# Mutating a nanobody against a serine/threonine protein kinase

The target was a non-specific serine/threonine protein kinase from Eupercaria, possibly a single domain of it.

Target sequence: MAVFKPENVEDFYEIGEVLGSGHFAQVRKVRERATGTYWAGKFLKIRKNTCSRLGLDRSRLEEEVDILHAIQHPNIITLKDVFESRAEVVLVLEL

Starting nanobody, numbered sequentially rather than by an antibody scheme: QVQLVESGGGLVQAGDSLRVSCAGSGFTFSRYEMGWFRQAPGKEREFVASISIVGSTDYADSVRGRFTISRDNAESMMYLQMNSLKPEDTAVYYCAAEKFPLTLRLDEGLGHYWGQGTQVTVSS

The two are predicted to dock like this:
């Protein structure tokens, strides 16, 4: 099971230039502070309860993250980290 | 050079089935979230269906139960099987690829690559 970390992503990654922006997400280039390695940070807007119609379904996202996290194939993009705040999930993905 | 090329569109009668295809080249197909959008004359482009890198699918409510998206990563192909077609399905159908996965539904603003479209016309 993948862990949605409650820590602040900025404590572990330096947030850099925007690589793309959409309706539900923004993708930025991020640098891992511990290694200097670059990743893609995908900042997703998340709907955490049934009273809100904004953002993506949190429970559905968790299901997809669990599937991707369990897969270890050279042709499947690597999911490095997952961070969660109030209404946002940050996925750290292979560039 | 990245390319997405749609094919298989045409003129059909209401109630008919049609399959449209999207061929990808110039990128590692299996690493991309893939999907279909459509645009009818005078309307904004709208989401139709998407398929994730792990095979999970999502559909617009207007097509759910009638359309089936699939992908063949070995052949770098994506398909949209359209059953029980209605005149309101008439549109240009575009395939799209999103590089960074897990938006749950293909995000039009994050579409990295787009095809030129294939016309589907459903007469009554």
């Amino acid at each position: 099971m993948a862990v949605f970390k409650p820590e602040n992503v900025e404590d572990f990654y330096e947030i850099g230039e925007v690589l793309g922006s959409g309706h539900f997400a923004q993708v930025r280039k991020v640098r891992e502070r511990a290694t200097g390695t670059y990743w893609a940070g995908k900042f997703l807007k998340i709907r955490k309860n049934t009273c809100s119609r904004l953002g993506l379904d949190r429970s559905r996202l968790e299901e997809e993250v669990d599937i991707l996290h369990a897969i270890q194939h050279p042709n499947i993009i690597t999911l490095k980290d997952v961070f969660e705040s109030r209404a946002e999930v940050v996925l750290v993905l292979e560039l | 050079q990245v390319q997405l090329v749609e094919s298989g569109g045409g003129l059909v009668q209401a109630g008919d089935s049609l399959r449209v295809s999207c061929a990808g080249s110039g990128f590692t197909f299996s690493r991309y979230e893939m999907g279909w959008f459509r645009q009818a004359p005078g309307k904004e482009r709208e989401f139709v269906a998407s398929i994730s890198i792990v095979g999970s699918t999502d559909y617009a409510d207007s097509v759910r139960g009638r359309f089936t998206i699939s992908r063949d990563n070995a052949e770098s192909m994506m398909y949209l099987q359209m059953n029980s077609l209605k005149p309101e399905d008439t549109a240009v159908y575009y395939c799209a690829a999103e590089k960074f996965p897990l938006t749950l539904r293909l995000d039009e603003g994050l579409g990295h690559y787009w095809g030129q479209g294939t016309q589907v016309t459903v007469s009554s």

All structures and binding changes described here were predicted by computation, and none was measured.

## Candidate 1: K99R/L104G

K99R/L104G left predicted affinity about unchanged, so the starting design remained the running best. Both mutations lay in the binder's CDR3. Arginine, like lysine, only grazed target I77 and L95. Glycine gave up leucine's packing against target R60, L61 and E64 and its backbone hydrogen bond to R60, while binder S56 settled against E64. The leucine therefore seemed dispensable.

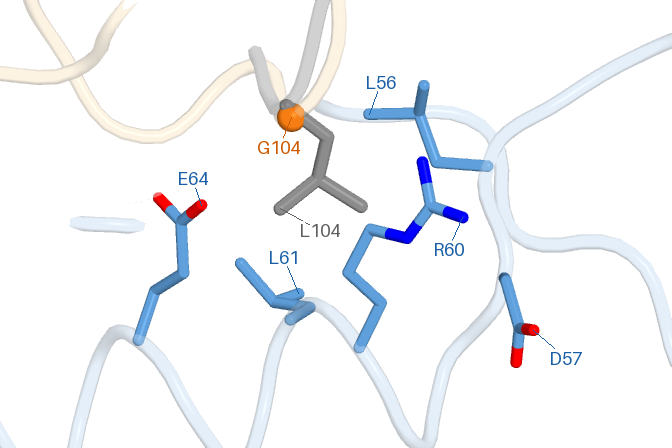
L104G near target R60, L61 and E64, with the old side chain gray, the new one orange and target residues blue. In every panel, a dashed line is a polar contact in that particular model; only those that persist from model to model count as bonds in the text.

## Candidate 2: R31S/P101R

R31S/P101R was predicted to bind much more weakly, and the model could not place it reliably. In CDR1, R31 had formed a salt bridge with target E94, which serine cannot do. In CDR3, P101 had rested against target I77 and made a backbone hydrogen bond to target K42. Arginine there may have been too large or loosened the loop.

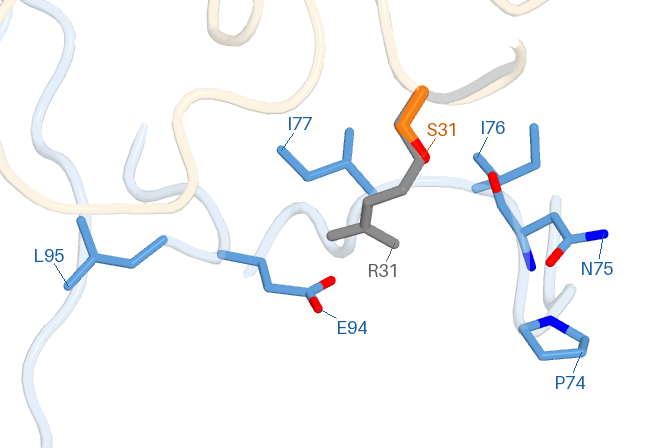
R31S, laid onto the earlier design's pose, near target N75, I77 and E94.

## Candidate 3: K99N/L110M

Computed binding went down with K99N/L110M. Position 99 stayed at the fringe of the interface. Methionine at CDR3 position 110 kept leucine's contacts with target G20, S21, A25 and V27 but lost G22. Elsewhere, binder S30 lost its hydrogen bond to target N75 and other packing loosened, suggesting a subtly poorer overall fit.

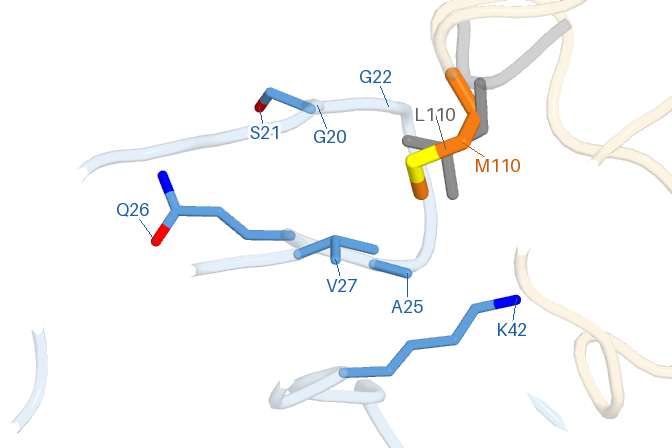
L110M beside target G20, S21, G22, A25 and V27.

## Candidate 4: V54F/L104V

V54F/L104V came out ahead in the prediction and became the running best. In CDR2, phenylalanine kept valine's contacts with target I67 and L68 and reached I71, plausibly covering more of this hydrophobic helix face. V104 retained only packing against target R60, whose backbone hydrogen bond partner was now binder T57. The added coverage made F54 the likelier contributor, though it was not tested alone.

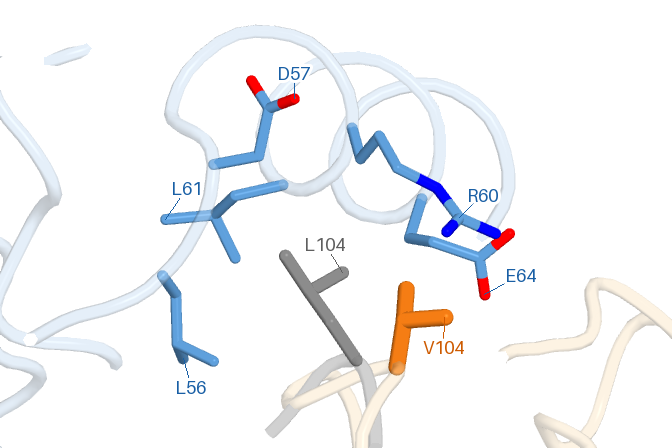
L104V near target L56, R60, L61 and E64.

## Candidate 5: L102R/V104D/G109L

Predicted affinity was far lower for L102R/V104D/G109L, which had no dependable binding mode. L102 had sat among target E64, V65, L68 and L91, a largely nonpolar site where burying arginine would probably be costly. The other CDR3 mutations put an acid near target E64 and added bulk near target S21 and G22, so the cause remained uncertain.

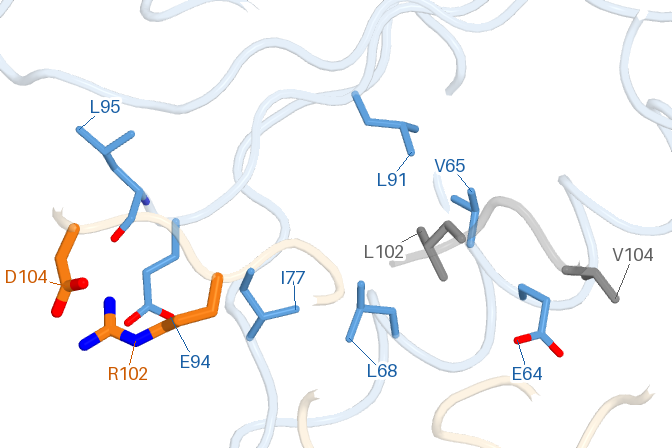
L102R and V104D, laid onto the earlier design's pose, with target E64, V65, L68 and L91.

## Candidate 6: R31V/I53F/D107V

R31V/I53F/D107V fell far behind in the prediction, and its placement was uncertain. Valine could replace neither R31's salt bridge to target E94 nor the hydrogen bonds from CDR3 residue D107 to the backbone of target H23, F24 and A25. I53, in CDR2, had only brushed target L68, so the polar losses offered the more obvious explanation.

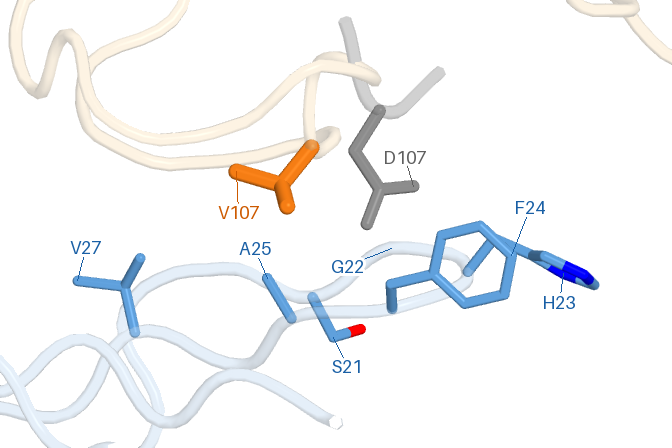
D107V beside target G22, H23, F24 and A25.

## Candidate 7: E33L/D107E

E33L/D107E was predicted to be harmless but brought no clear gain, and the running best stood. Leucine removed a CDR1 negative charge close to target E64 without forming a lasting contact of its own. E107 preserved aspartate's hydrogen bonds to the backbone of target H23, F24 and A25, suggesting that either acid suited this loop.

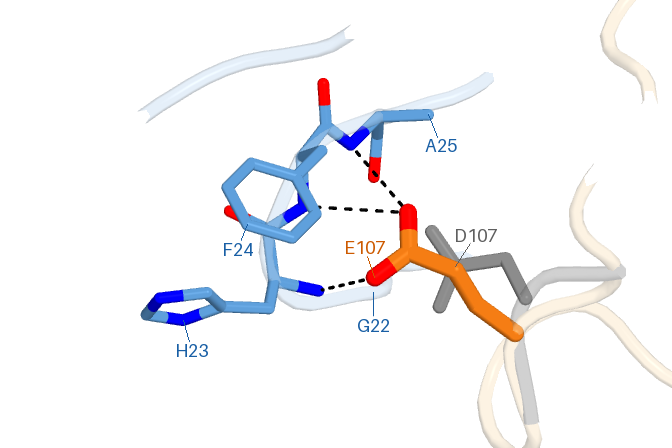
D107E beside target G22, H23, F24 and A25.

## Candidate 8: E33L/D107E/G109D

E33L/D107E/G109D was predicted to bind more tightly, and all three mutations entered the running best. It differed from candidate 7 only by G109D, which therefore supplied the gain in this background. Yet aspartate, like glycine, merely skimmed target S21 and G22. Binder S56 regained a hydrogen bond to target E64 while P101 lost one to target K42, so the contacts gave no clear explanation.

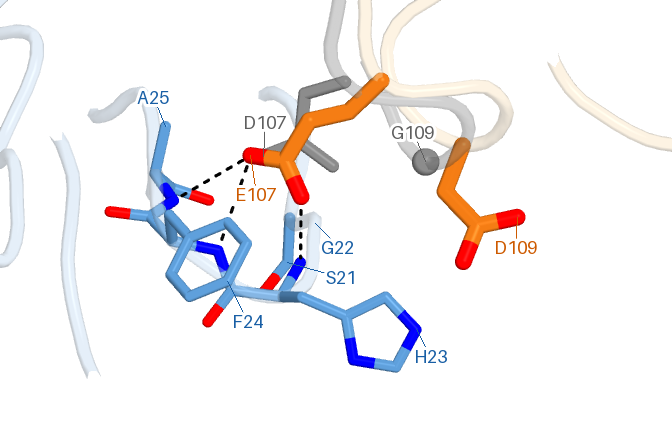
D107E and G109D near target S21, G22, H23, F24 and A25.

## Candidate 9: F54V/T103A

With F54V/T103A, computed binding dropped steeply and the nanobody shifted on the target. F54 had covered target E64, I67 and L68, whereas valine held only I67. In CDR3, alanine lost T103's hydrogen bond to target K42 and its packing against target L44 and L56. Weakening both loops together may have let the binder slide.

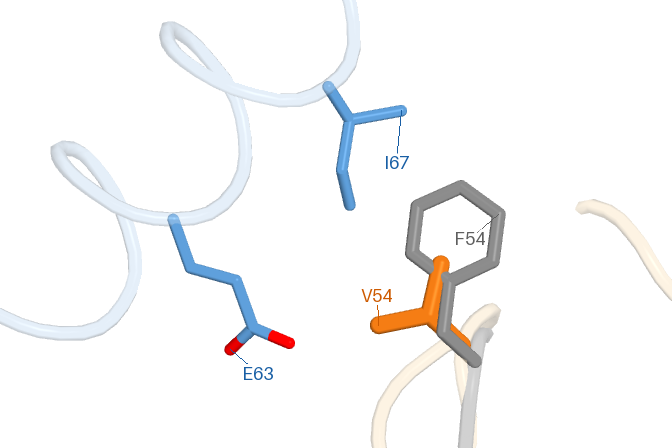
F54V near target E63 and I67, with the old binder laid onto the new pose.

## Candidate 10: R31N/F54W/P101R

R31N/F54W/P101R was predicted to be very harmful, and no trustworthy complex emerged. Asparagine lacked the charge to pair with target E94, tryptophan enlarged the ring against the target helix, and arginine again replaced the proline beside target I77. Because mutations at 31 and 101 had already fared badly together, this said little about tryptophan itself.

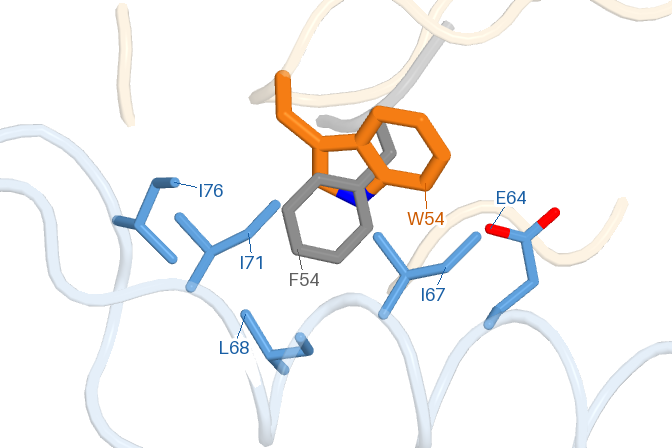
F54W with target E64, I67, L68, I71 and I76.

## Candidate 11: L102G/G111A

Computed binding went up with L102G/G111A, which became the running best. Glycine surrendered leucine's packing against target L68, L79 and L91, leaving only light contacts, and binder V104 eased away from target R60. Neither residue at CDR3 position 111 engaged the target consistently. The contacts did not explain the gain, although the loop may have adopted a less strained shape.

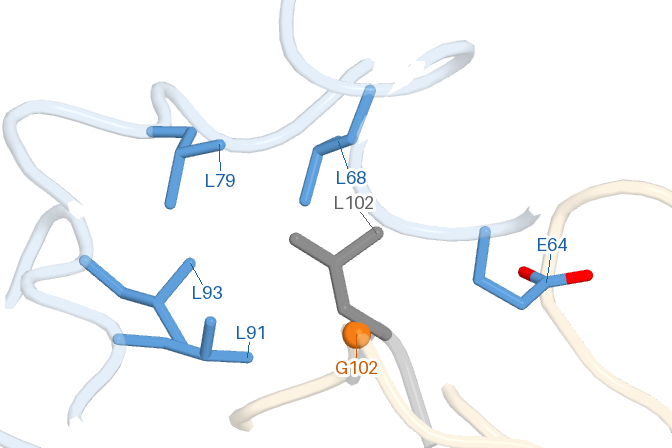
L102G near target E64, L68, L79, L91 and L93.

## Candidate 12: S52V/F54Y/T103V

S52V/F54Y/T103V had much lower predicted affinity. The valines removed the hydroxyls through which S52, in CDR2, had bonded to target E64 and T103 to target K42. Tyrosine made its own hydrogen bond to E64 but lost phenylalanine's contact with target I76. Since valine closely matches threonine in shape, the lost bond at 103 hinted that polarity mattered there.

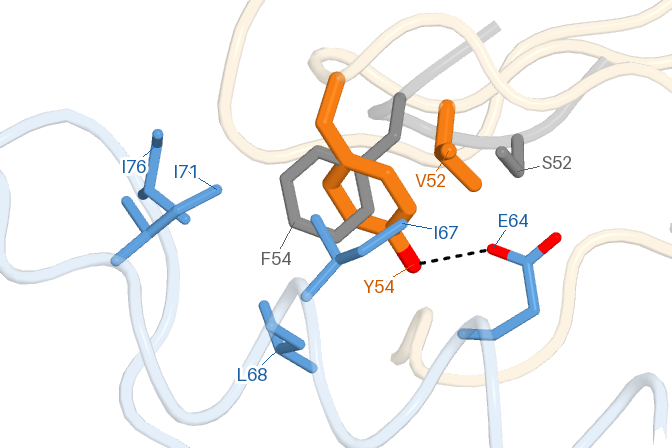
F54Y and S52V near target E64, I67, L68, I71 and I76.

## Candidate 13: S30P/G102K

S30P/G102K came out far behind in the prediction, with no convincing fit to the target. Proline could not reproduce the hydrogen bond from CDR1 residue S30 to the backbone of target N75. Lysine, like arginine earlier, brought a long, charged side chain to the site near target L68 and L91. Either mutation could have been responsible.

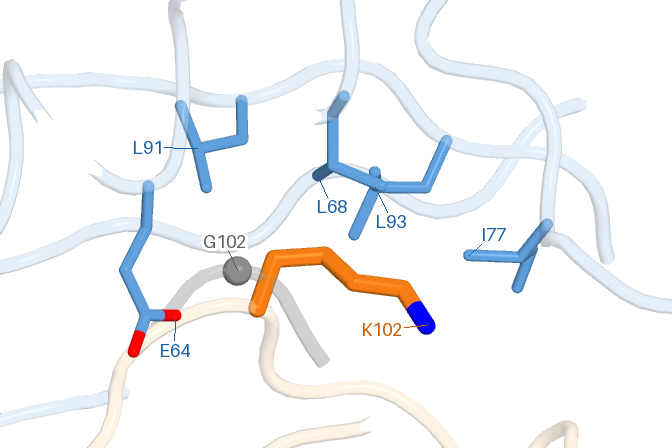
G102K with target E64, L68, I77, L91 and L93.

## Candidate 14: F54V/L110I

F54V/L110I was predicted to bind more weakly. Valine still met target I67, L68 and I71 but lost E64 and I76, and binder I53 moving against L68 apparently did not compensate. Isoleucine at 110 traded contact with target G20 for G22. The result again suggested a preference for the larger phenylalanine, without isolating it.

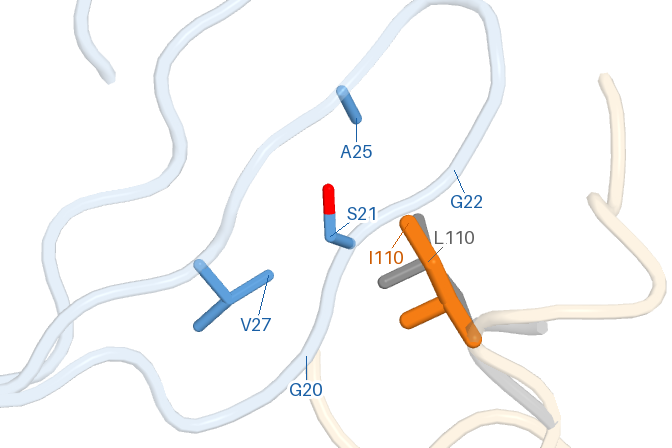
L110I beside target G20, S21, G22, A25 and V27.

## Candidate 15: E98Y/V104A/D109G

Computed binding fell sharply for E98Y/V104A/D109G. Tyrosine abolished the salt bridge from CDR3 residue E98 to target K42 and found no stable partner. Position 104 stayed peripheral, while D109G undid an earlier gain. Binder S30, S52 and S56 also lost their hydrogen bonds, and extra contacts from binder F100 and P101 seemed unable to offset these losses.

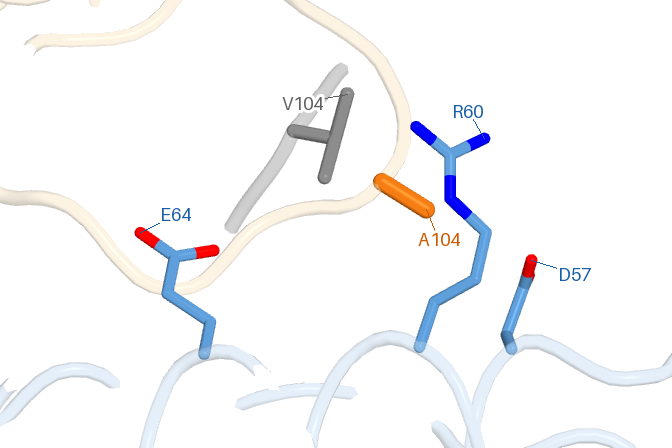
V104A near target D57, R60 and E64.

## Candidate 16: F54L/L110K

F54L/L110K was predicted to bind far more weakly, and the model found no reliable arrangement for it. Leucine removed the ring that had spread across the target helix. Lysine put a charge where L110 had lain against target G20, S21 and A25, a surface of small residues that offered no acidic partner.

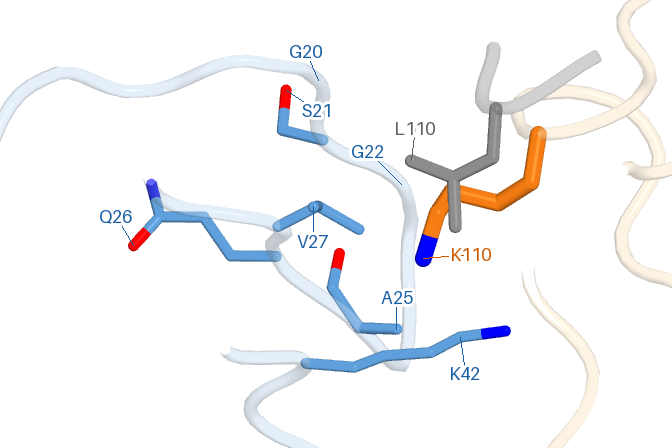
L110K with target G20, S21, G22, A25, V27 and K42.

## The resulting design

Candidate 11 was the best overall, carrying E33L/V54F/L102G/L104V/D107E/G109D/G111A. Its predicted affinity was far higher than that of the starting nanobody, and its interface was modelled with confidence.

Final sequence: QVQLVESGGGLVQAGDSLRVSCAGSGFTFSRYLMGWFRQAPGKEREFVASISIFGSTDYADSVRGRFTISRDNAESMMYLQMNSLKPEDTAVYYCAAEKFPGTVRLEEDLAHYWGQGTQVTVSS

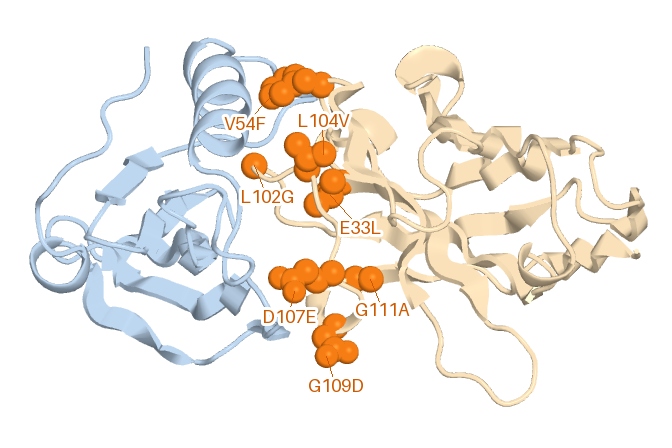
The final complex, with the target pale blue, the binder pale orange and side chains that differ from the start as orange spheres.

## What this target wants from a binder

The predictions favored hydrophobic coverage flanked by well-matched polar groups, although mutations came in combinations and most single-position preferences remained inferences. Binder F54 covered target I67, L68, I71 and I76, and L110 lay against target G20, S21 and A25. Every candidate that replaced either residue came out behind. Binder F100, never mutated, rested against target L19, V27, A40 and L95, and P101 against target I77.

Among the binder's charged residues, the favored designs kept R31 paired with target E94, E98 paired with target K42, and either acid at 107 bonded to the target backbone from H23 to A25. Aspartate at 109 was predicted to help despite little direct contact. Small hydroxyl side chains completed the interface, with binder S30 bonding to target N75, S52 and S56 to target E64, and T103 to target K42.

Large side chains appeared unnecessary at binder positions 102 and 104. The predictions argued against removing the salt bridges or hydroxyl bonds, shrinking F54, and placing long, positively charged side chains at binder positions 101, 102 or 110.